Sequential mutations in an antibody Fv modelled against a GntR family transcriptional regulator from Actinomycetes

Target, GntR family transcriptional regulator (possibly one domain of it): MLFRVDVAAAEPLADQIAAQVRGGIMRGELAAGERLPAARELADVLDVNLHTVLRAYARLRDEDLIELRRGRGAVVRGDADAARLRLAELAREFVREARRQGLGETEMLEIVREARP
Starting antibody Fv, heavy chain (prefix H:) and light chain (prefix L:), each numbered sequentially from its first residue: VH: EVQLVESGGGLVQPGGSLRLSCAASGFTSITGSTHWVRQAPGKGLEWVAEFDYDYYMEYYADSVKGRFTISADTSKNTAYLQMNSLRAEDTAVYYCARDKSTWTGGYRPSHFAYWGQGTLVTVSS VL: DIQMTQSPSSLSASVGDRVTITCRASQSIRNSVAWYQQKPGKAPKLLIYSASTLQSGVPSRFSGSRSGTDFTLTISSLQPEDFATYYCQQDGGDVITFGQGTKVEIK

This is the structural model for those sequences.
Amino acid sequence: MLFRVDVAAAEPLADQIAAQVRGGIMRGELAAGERLPAARELADVLDVNLHTVLRAYARLRDEDLIELRRGRGAVVRGDADAARLRLAELAREFVREARRQGLGETEMLEIVREARP
Amino acid sequence: EVQLVESGGGLVQPGGSLRLSCAASGFTSITGSTHWVRQAPGKGLEWVAEFDYDYYMEYYADSVKGRFTISADTSKNTAYLQMNSLRAEDTAVYYCARDKSTWTGGYRPSHFAYWGQGTLVTVSS
Amino acid sequence: DIQMTQSPSSLSASVGDRVTITCRASQSIRNSVAWYQQKPGKAPKLLIYSASTLQSGVPSRFSGSRSGTDFTLTISSLQPEDFATYYCQQDGGDVITFGQGTKVEIK
């Protein structure tokens, strides 16, 4: 799996890294039990601050997508739910676009409610 | 040329605190982990704690969780073990050790190629 | 936690003897075993890692092997400087554990 960052993008670099890991899990490029790169190694490859990578990994751990294991590093959890992760990602995309359009939470919820068949 | 030197041992009463230091020299890069391993008088070896430089994570044996804190200052090539709420059973020679592990099939088992000389901690009233 | 049952607890042998020390892991740990030598008043010294790999600078009379969850340290021809206590160590799980040690005495 290859990682990239766009320093010109509005999205923080740590969020860009975390989003790529989520995408890799959804697409099956990162299997359960698979190890992410060492934080220093990834920071060197991406030319970003080490703390940026550590923040991305901490976020993924807090989302229960990875765990930090002694001797195994940052590993994809066996209970990561690709279908639920896909729904969460679609929701983030929706919120991002709705906010770009100036919609508040109430308006977003109405749009979701109206999307029922 | 690679050396680890522990310091900070001594006599302390139960419930007291000590801070151990492990000064490292001769390493060209900071990777892998620093560990603390202790040996009670006349007893075997017991792993205590690990600081993982690759992921900046701390790990502890159950016997010391909540009482001991491992940390590192990479700018000084020094690791620390803060020991609080000390008990008589914590009496031991404390060694710091560095692994020489490399990743094998997504796993990095620790094996301690480098050891300090040890520092004695005595917990006694 | 994974237990390492080391045997024997002590042995006496003559210079030139073949010495064998064993550790049994309580569950599968692949090759995640190291062996150490410790002399009185000194820090342990790494002999073998990854079950069978000889550490740099360690004499070739030391060797390690694995059969399932049984691990063996062998000294093919015991020397006077091999008087020491030997420990196995595992790192196949969440915590590191050591065997209880084997004291080797030279007759």

All structures here are modelled, and every verdict on binding comes from a computed judgment of the interface, not from an experiment.

The first design carried the mutation H:S33D in CDR-H1. H:Ser33 had no steady contact with the target. The mutation is computed to be highly favorable, and H:S33D was carried forward into the working design. H:Asp33 made no steady contact either, so the contacts do not explain the gain. A long-range attraction between the new negative charge and the arginine-rich target surface is one possibility.

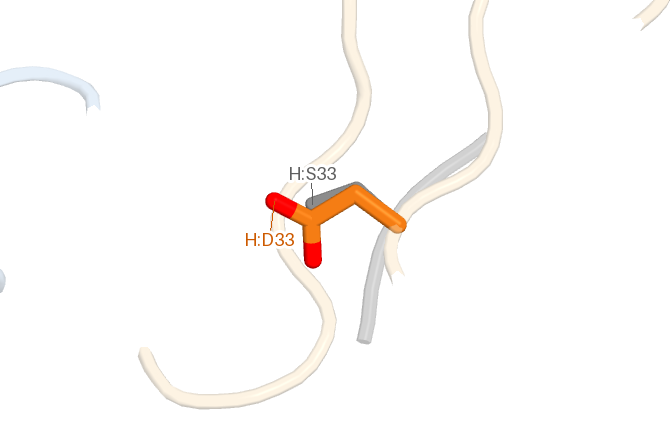
Close-up of H:S33D, with the old side chain in gray and the new one in orange; target residues are blue in these views, but none is close enough to be drawn here. Dashes in these pictures mark polar contacts in a single prediction; a bond that most other predictions lack is treated as absent in the text.

The next design tested L:I96F in CDR-L3. L:Ile96 packed against Arg70 of the target. Predicted affinity decreased, and the working design was left unchanged. L:Phe96 still packed against Arg70, and H:Trp103 gained packing on Gly73, but H:Trp47 lost its packing on Arg70 and L:Asp91 lost its salt bridge to the same residue. The bulkier ring may have disturbed neighbors that share this arginine.

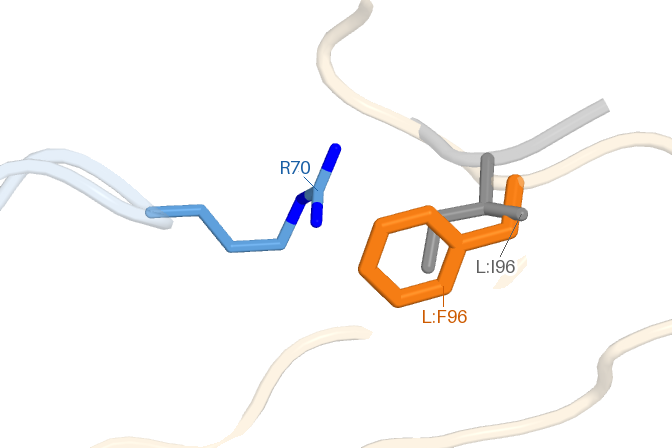
Close-up of L:I96F with target residue Arg70.

H:Y55R was then introduced in CDR-H2. The side chain of H:Tyr55 hydrogen-bonded to target Arg35 and to the backbone of Leu36, and packed on Pro37, Ala38, Tyr57, Leu68, Gly73 and Ala74. The mutation is predicted to weaken binding greatly, and it was not kept. The model gave no reliable placement for H:Arg55, so its contacts cannot be read. A likely reason is that a charged, flexible chain is a poor substitute for an aromatic ring in a largely nonpolar pocket.

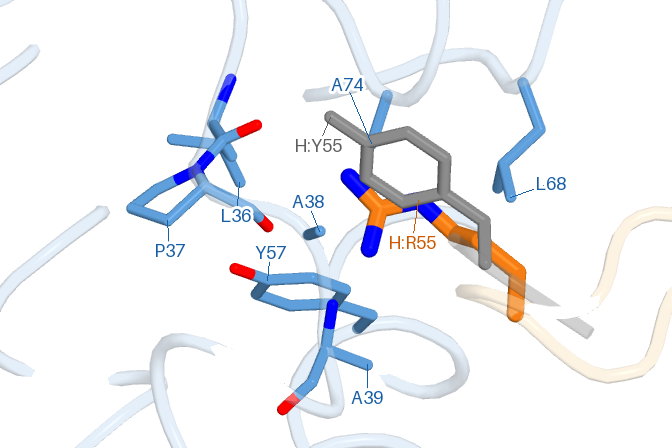
Close-up of H:Y55R, laid onto the pose of the earlier design, with target residues Leu36, Pro37, Ala38, Ala39, Tyr57, Leu68 and Ala74.

Another CDR-H2 mutation, H:E50W, replaced a residue that both packed on target Arg70 and formed a salt bridge with it. This change is computed to be strongly unfavorable, so H:Glu50 was retained. No trustworthy pose was obtained for H:Trp50. Tryptophan has no negative charge with which to pair with Arg70, which probably accounts for at least part of the loss.

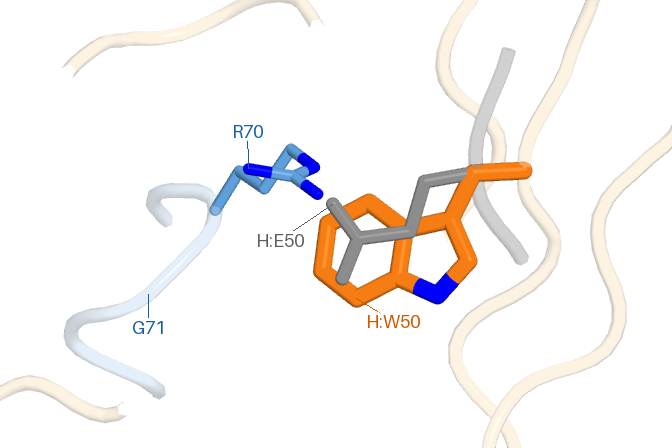
Close-up of H:E50W with target residues Arg70 and Gly71.

In CDR-H3, the mutation H:W103D removed a large aromatic side chain that packed on target residues Arg35, Gly71 and Arg72. Predicted affinity decreased sharply, and the working design stood. The position of H:Asp103 against the target was not resolved with confidence. Although an acid might be expected to suit two nearby arginines, aspartate is probably too small to replace the surface that tryptophan covered.

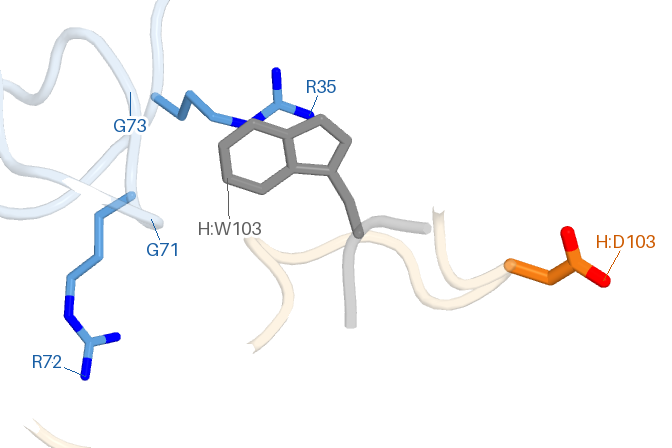
Close-up of H:W103D, laid onto the pose of the earlier design, with target residues Arg35, Gly71, Arg72 and Gly73.

Four heavy-chain mutations were combined next: H:D54N, H:Y56V and H:Y59F in CDR-H2, and H:Y107D in CDR-H3. H:Asp54 packed on target Ala38 and shared a backbone-to-backbone hydrogen bond with Ala39. H:Tyr56 packed on Leu50 and Leu54, H:Tyr59 on Arg69 and Arg70, and H:Tyr107 on Gly71 and Arg72. Together the mutations are predicted to weaken binding greatly, and none was adopted. With no dependable pose for any of the new residues, the loss cannot be assigned to one of them. The smaller valine at H:56 may have filled the space beside the two leucines less well.

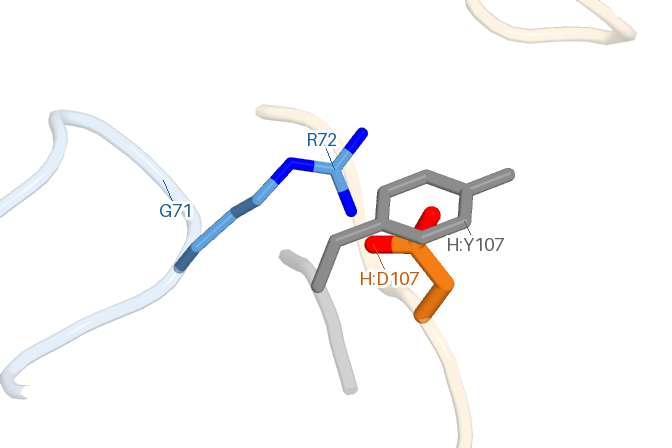
Close-up of H:Y107D, laid onto the pose of the earlier design, with target residues Gly71 and Arg72.

Attention moved to CDR-L3 with L:D91S. L:Asp91 formed a salt bridge with target Arg70. The mutation is predicted to strengthen binding, a plain gain, and L:Ser91 became part of the working design. Its backbone hydrogen-bonded to Arg70 in place of the salt bridge, while H:Tyr55 gained packing on Arg35 and H:Ser110 a hydrogen bond to Arg70. Because H:Glu50 could still offer Arg70 a negative partner, the second acid may have been dispensable.

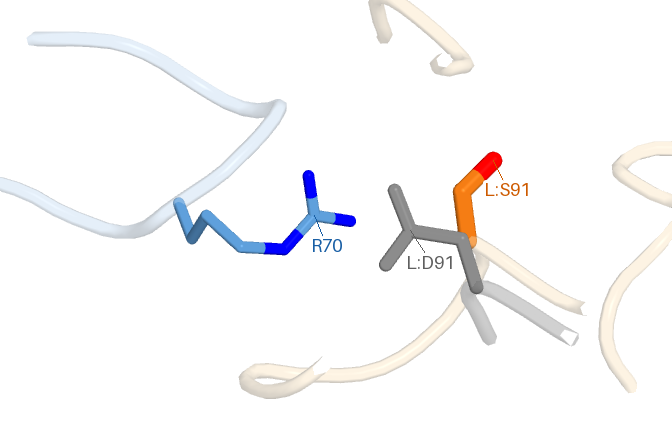
Close-up of L:D91S with target residue Arg70.

The following design combined H:Y55R and H:Y56F in CDR-H2, H:S110D in CDR-H3 and L:D94Q in CDR-L3. H:Tyr55 had the contacts described above, now including packing on target Arg35, and H:Tyr56 packed on Leu50 and Leu54. H:Ser110 hydrogen-bonded to Arg70, and L:Asp94 joined a salt bridge with Arg69 to a hydrogen bond from its own backbone to Arg70. The combination is computed to be highly unfavorable and was set aside. None of the four replacements could be placed reliably. H:Y55R had already been strongly unfavorable alone and may have contributed here, but the effects of the other three remain unresolved.

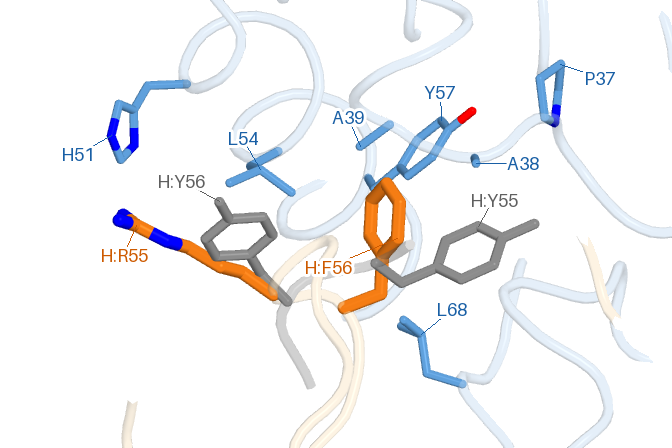
Close-up of H:Y55R and H:Y56F, laid onto the pose of the earlier design, with target residues Pro37, Ala38, Ala39, His51, Leu54, Tyr57 and Leu68.

H:Y107R was tried by itself in CDR-H3, where H:Tyr107 packed on target Gly71 and Arg72. Predicted affinity was essentially unchanged, and the working design kept its tyrosine. H:Arg107 still packed on Arg72 but no longer on Gly71, and it brought a like charge close to Arg72. The remaining packing may have offset that repulsion.

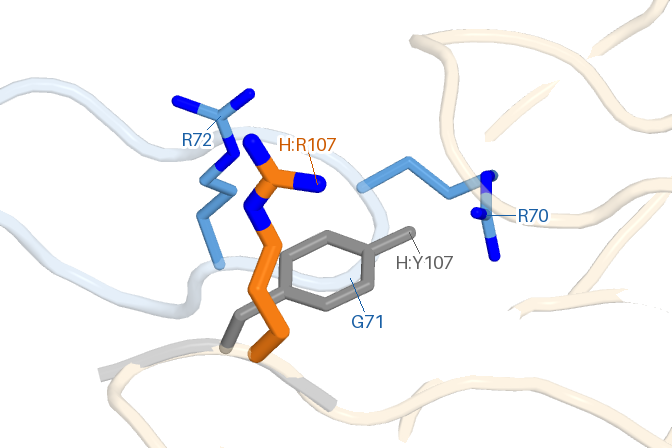
Close-up of H:Y107R with target residues Arg70, Gly71 and Arg72.

One CDR-H2 mutation, H:D54F, was joined to three in CDR-L3: L:S91D, L:G92D and L:V95I. H:Asp54 packed on target Ala38 and paired through its backbone with that of Ala39, while the backbone of L:Ser91 hydrogen-bonded to Arg70. L:Gly92 made only slight contact with Arg70 and Arg72, as did L:Val95 with Arg70. Predicted affinity decreased greatly, and all four mutations were dropped. The new residues had no confident placement, so no single culprit can be named. Bulky, nonpolar phenylalanine is a marked departure from aspartate at H:54 and may have fitted poorly.

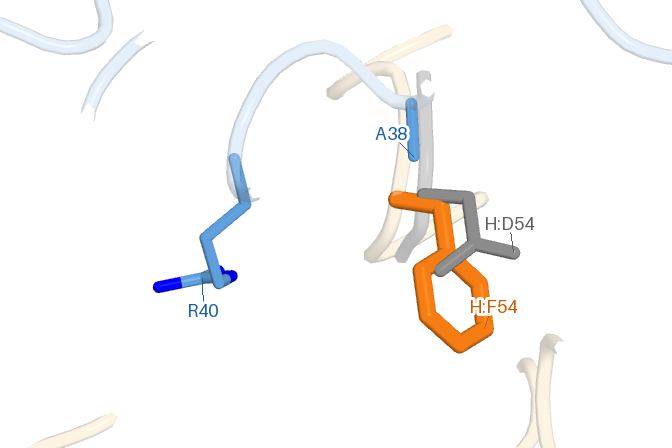
Close-up of H:D54F with target residues Ala38 and Arg40.

A further set comprised H:M57S in CDR-H2, H:Y107R and H:R108K in CDR-H3, and L:G92E in CDR-L3. H:Met57 packed on target Leu68, H:Tyr107 on Gly71 and Arg72, and H:Arg108 shared a backbone-to-backbone hydrogen bond with Gly71; L:Gly92 lay at the edge of Arg70 and Arg72. The set is computed to be favorable, again a plain gain, and all four mutations entered the working design. H:Ser57 retained only slight contact with Leu68, H:Arg107 packed on Arg72 despite the like charge, and H:Lys108 preserved the backbone bond. L:Glu92 touched Arg70 and Arg72 no more than glycine had, and H:Tyr55 gained packing on Leu36. The negative charge of L:Glu92 near two arginines may have helped, but the set does not isolate it; H:Y107R alone had been neutral.

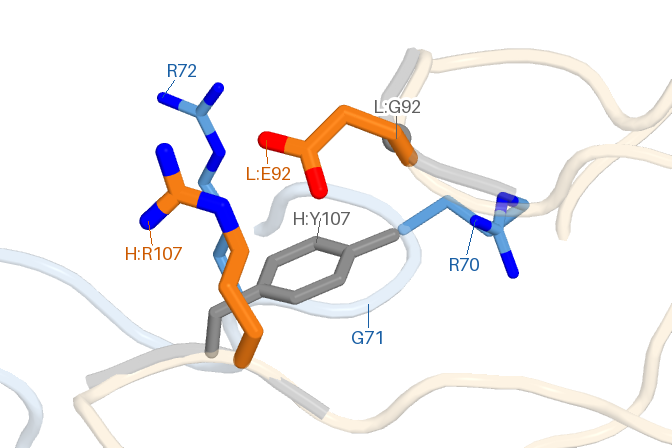
Close-up of H:Y107R and L:G92E with target residues Arg70, Gly71 and Arg72.

H:Y55W revisited CDR-H2 with another aromatic residue. H:Tyr55 hydrogen-bonded to target Arg35 and to the backbone of Leu36, and packed on residues from Arg35 to Ala38 as well as Tyr57, Leu68, Gly73 and Ala74. The mutation is predicted to weaken binding greatly, and H:Tyr55 stayed. H:Trp55 kept most of the packing, though not that on Leu36, and exchanged both hydrogen bonds for one to the backbone of Pro37. The larger ring system probably could not reproduce tyrosine's combination of size and polar contacts.

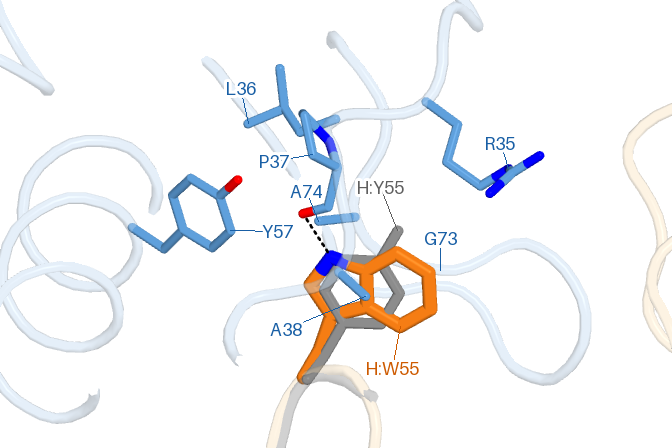
Close-up of H:Y55W with target residues Arg35, Leu36, Pro37, Ala38, Tyr57, Gly73 and Ala74.

H:W103E placed the longer acid in CDR-H3, where H:Trp103 packed on target Arg35, Gly71, Arg72 and Gly73. It is computed to be unfavorable, though less severely than H:W103D had been, and was not carried forward. H:Glu103 made no steady contact with the target. H:Tyr55 gained a hydrogen bond to the backbone of Ala38 but lost its packing on Arg35 and Leu36. As with aspartate, negative charge apparently did not compensate for the lost aromatic surface.

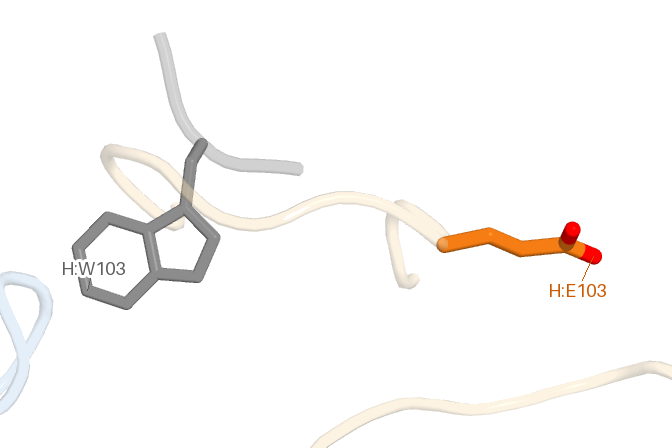
Close-up of H:W103E, with the old binder laid onto the new pose; no target residue is close enough to be drawn.

L:V95E changed a CDR-L3 residue that only grazed target Arg70. Predicted affinity stayed about the same, and L:Val95 was kept. L:Glu95 touched Arg70 just as lightly, so its charge probably found no close partner there.

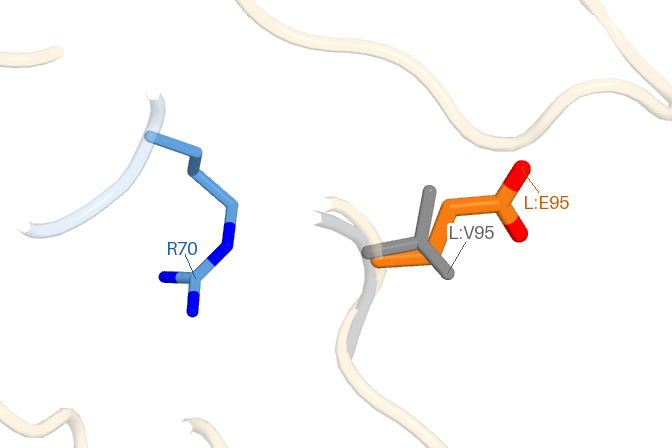
Close-up of L:V95E with target residue Arg70.

The best design overall combined H:S33D, H:M57S, H:Y107R, H:R108K, L:D91S and L:G92E, and is predicted to bind far more strongly than the starting Fv: VH: EVQLVESGGGLVQPGGSLRLSCAASGFTSITGDTHWVRQAPGKGLEWVAEFDYDYYSEYYADSVKGRFTISADTSKNTAYLQMNSLRAEDTAVYYCARDKSTWTGGRKPSHFAYWGQGTLVTVSS VL: DIQMTQSPSSLSASVGDRVTITCRASQSIRNSVAWYQQKPGKAPKLLIYSASTLQSGVPSRFSGSRSGTDFTLTISSLQPEDFATYYCQQSEGDVITFGQGTKVEIK

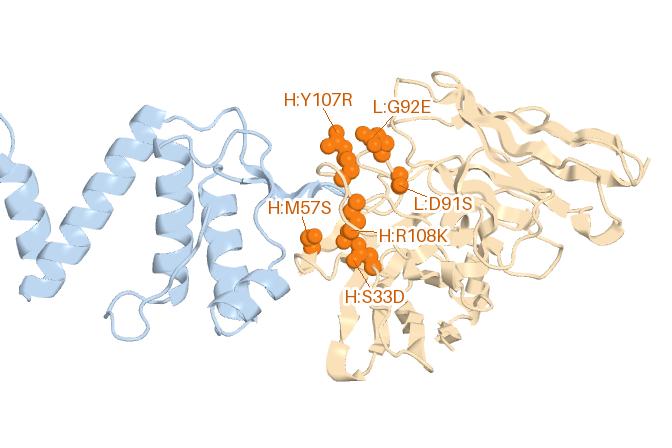
The whole final complex, with the target in pale blue, the binder in pale orange and the side chains that differ from the start shown as orange spheres.

For this target, the predictions favor a tyrosine at H:55, seated against the stretch from Arg35 to Ala38 and against Tyr57, Leu68, Gly73 and Ala74. Both arginine and tryptophan were strongly unfavorable there, so neither a long charged chain nor a larger aromatic is an adequate substitute. They also favor a broad aromatic residue at H:103, across Arg35 and the Arg72 region, where neither acid sufficed.

Arg70 is the other focus. The predictions favor an acid at H:50 and a modest aliphatic residue at L:96, and they disfavor tryptophan and phenylalanine, respectively, at those positions. More acid around Arg70 is not automatically better: serine was preferred to aspartate at L:91, and glutamate at L:95 changed little. Position H:107 tolerated arginine, even beside Arg72.

Other lessons are less certain. H:Asp54, H:Tyr56, H:Tyr59 and L:Asp94 all make contacts worth preserving, but their replacements were tested only in combinations. The same caution applies to the favorable set containing H:M57S, H:R108K and L:G92E. Finally, H:S33D was strongly favorable without touching the target, a reminder that contacts alone do not account for every predicted gain.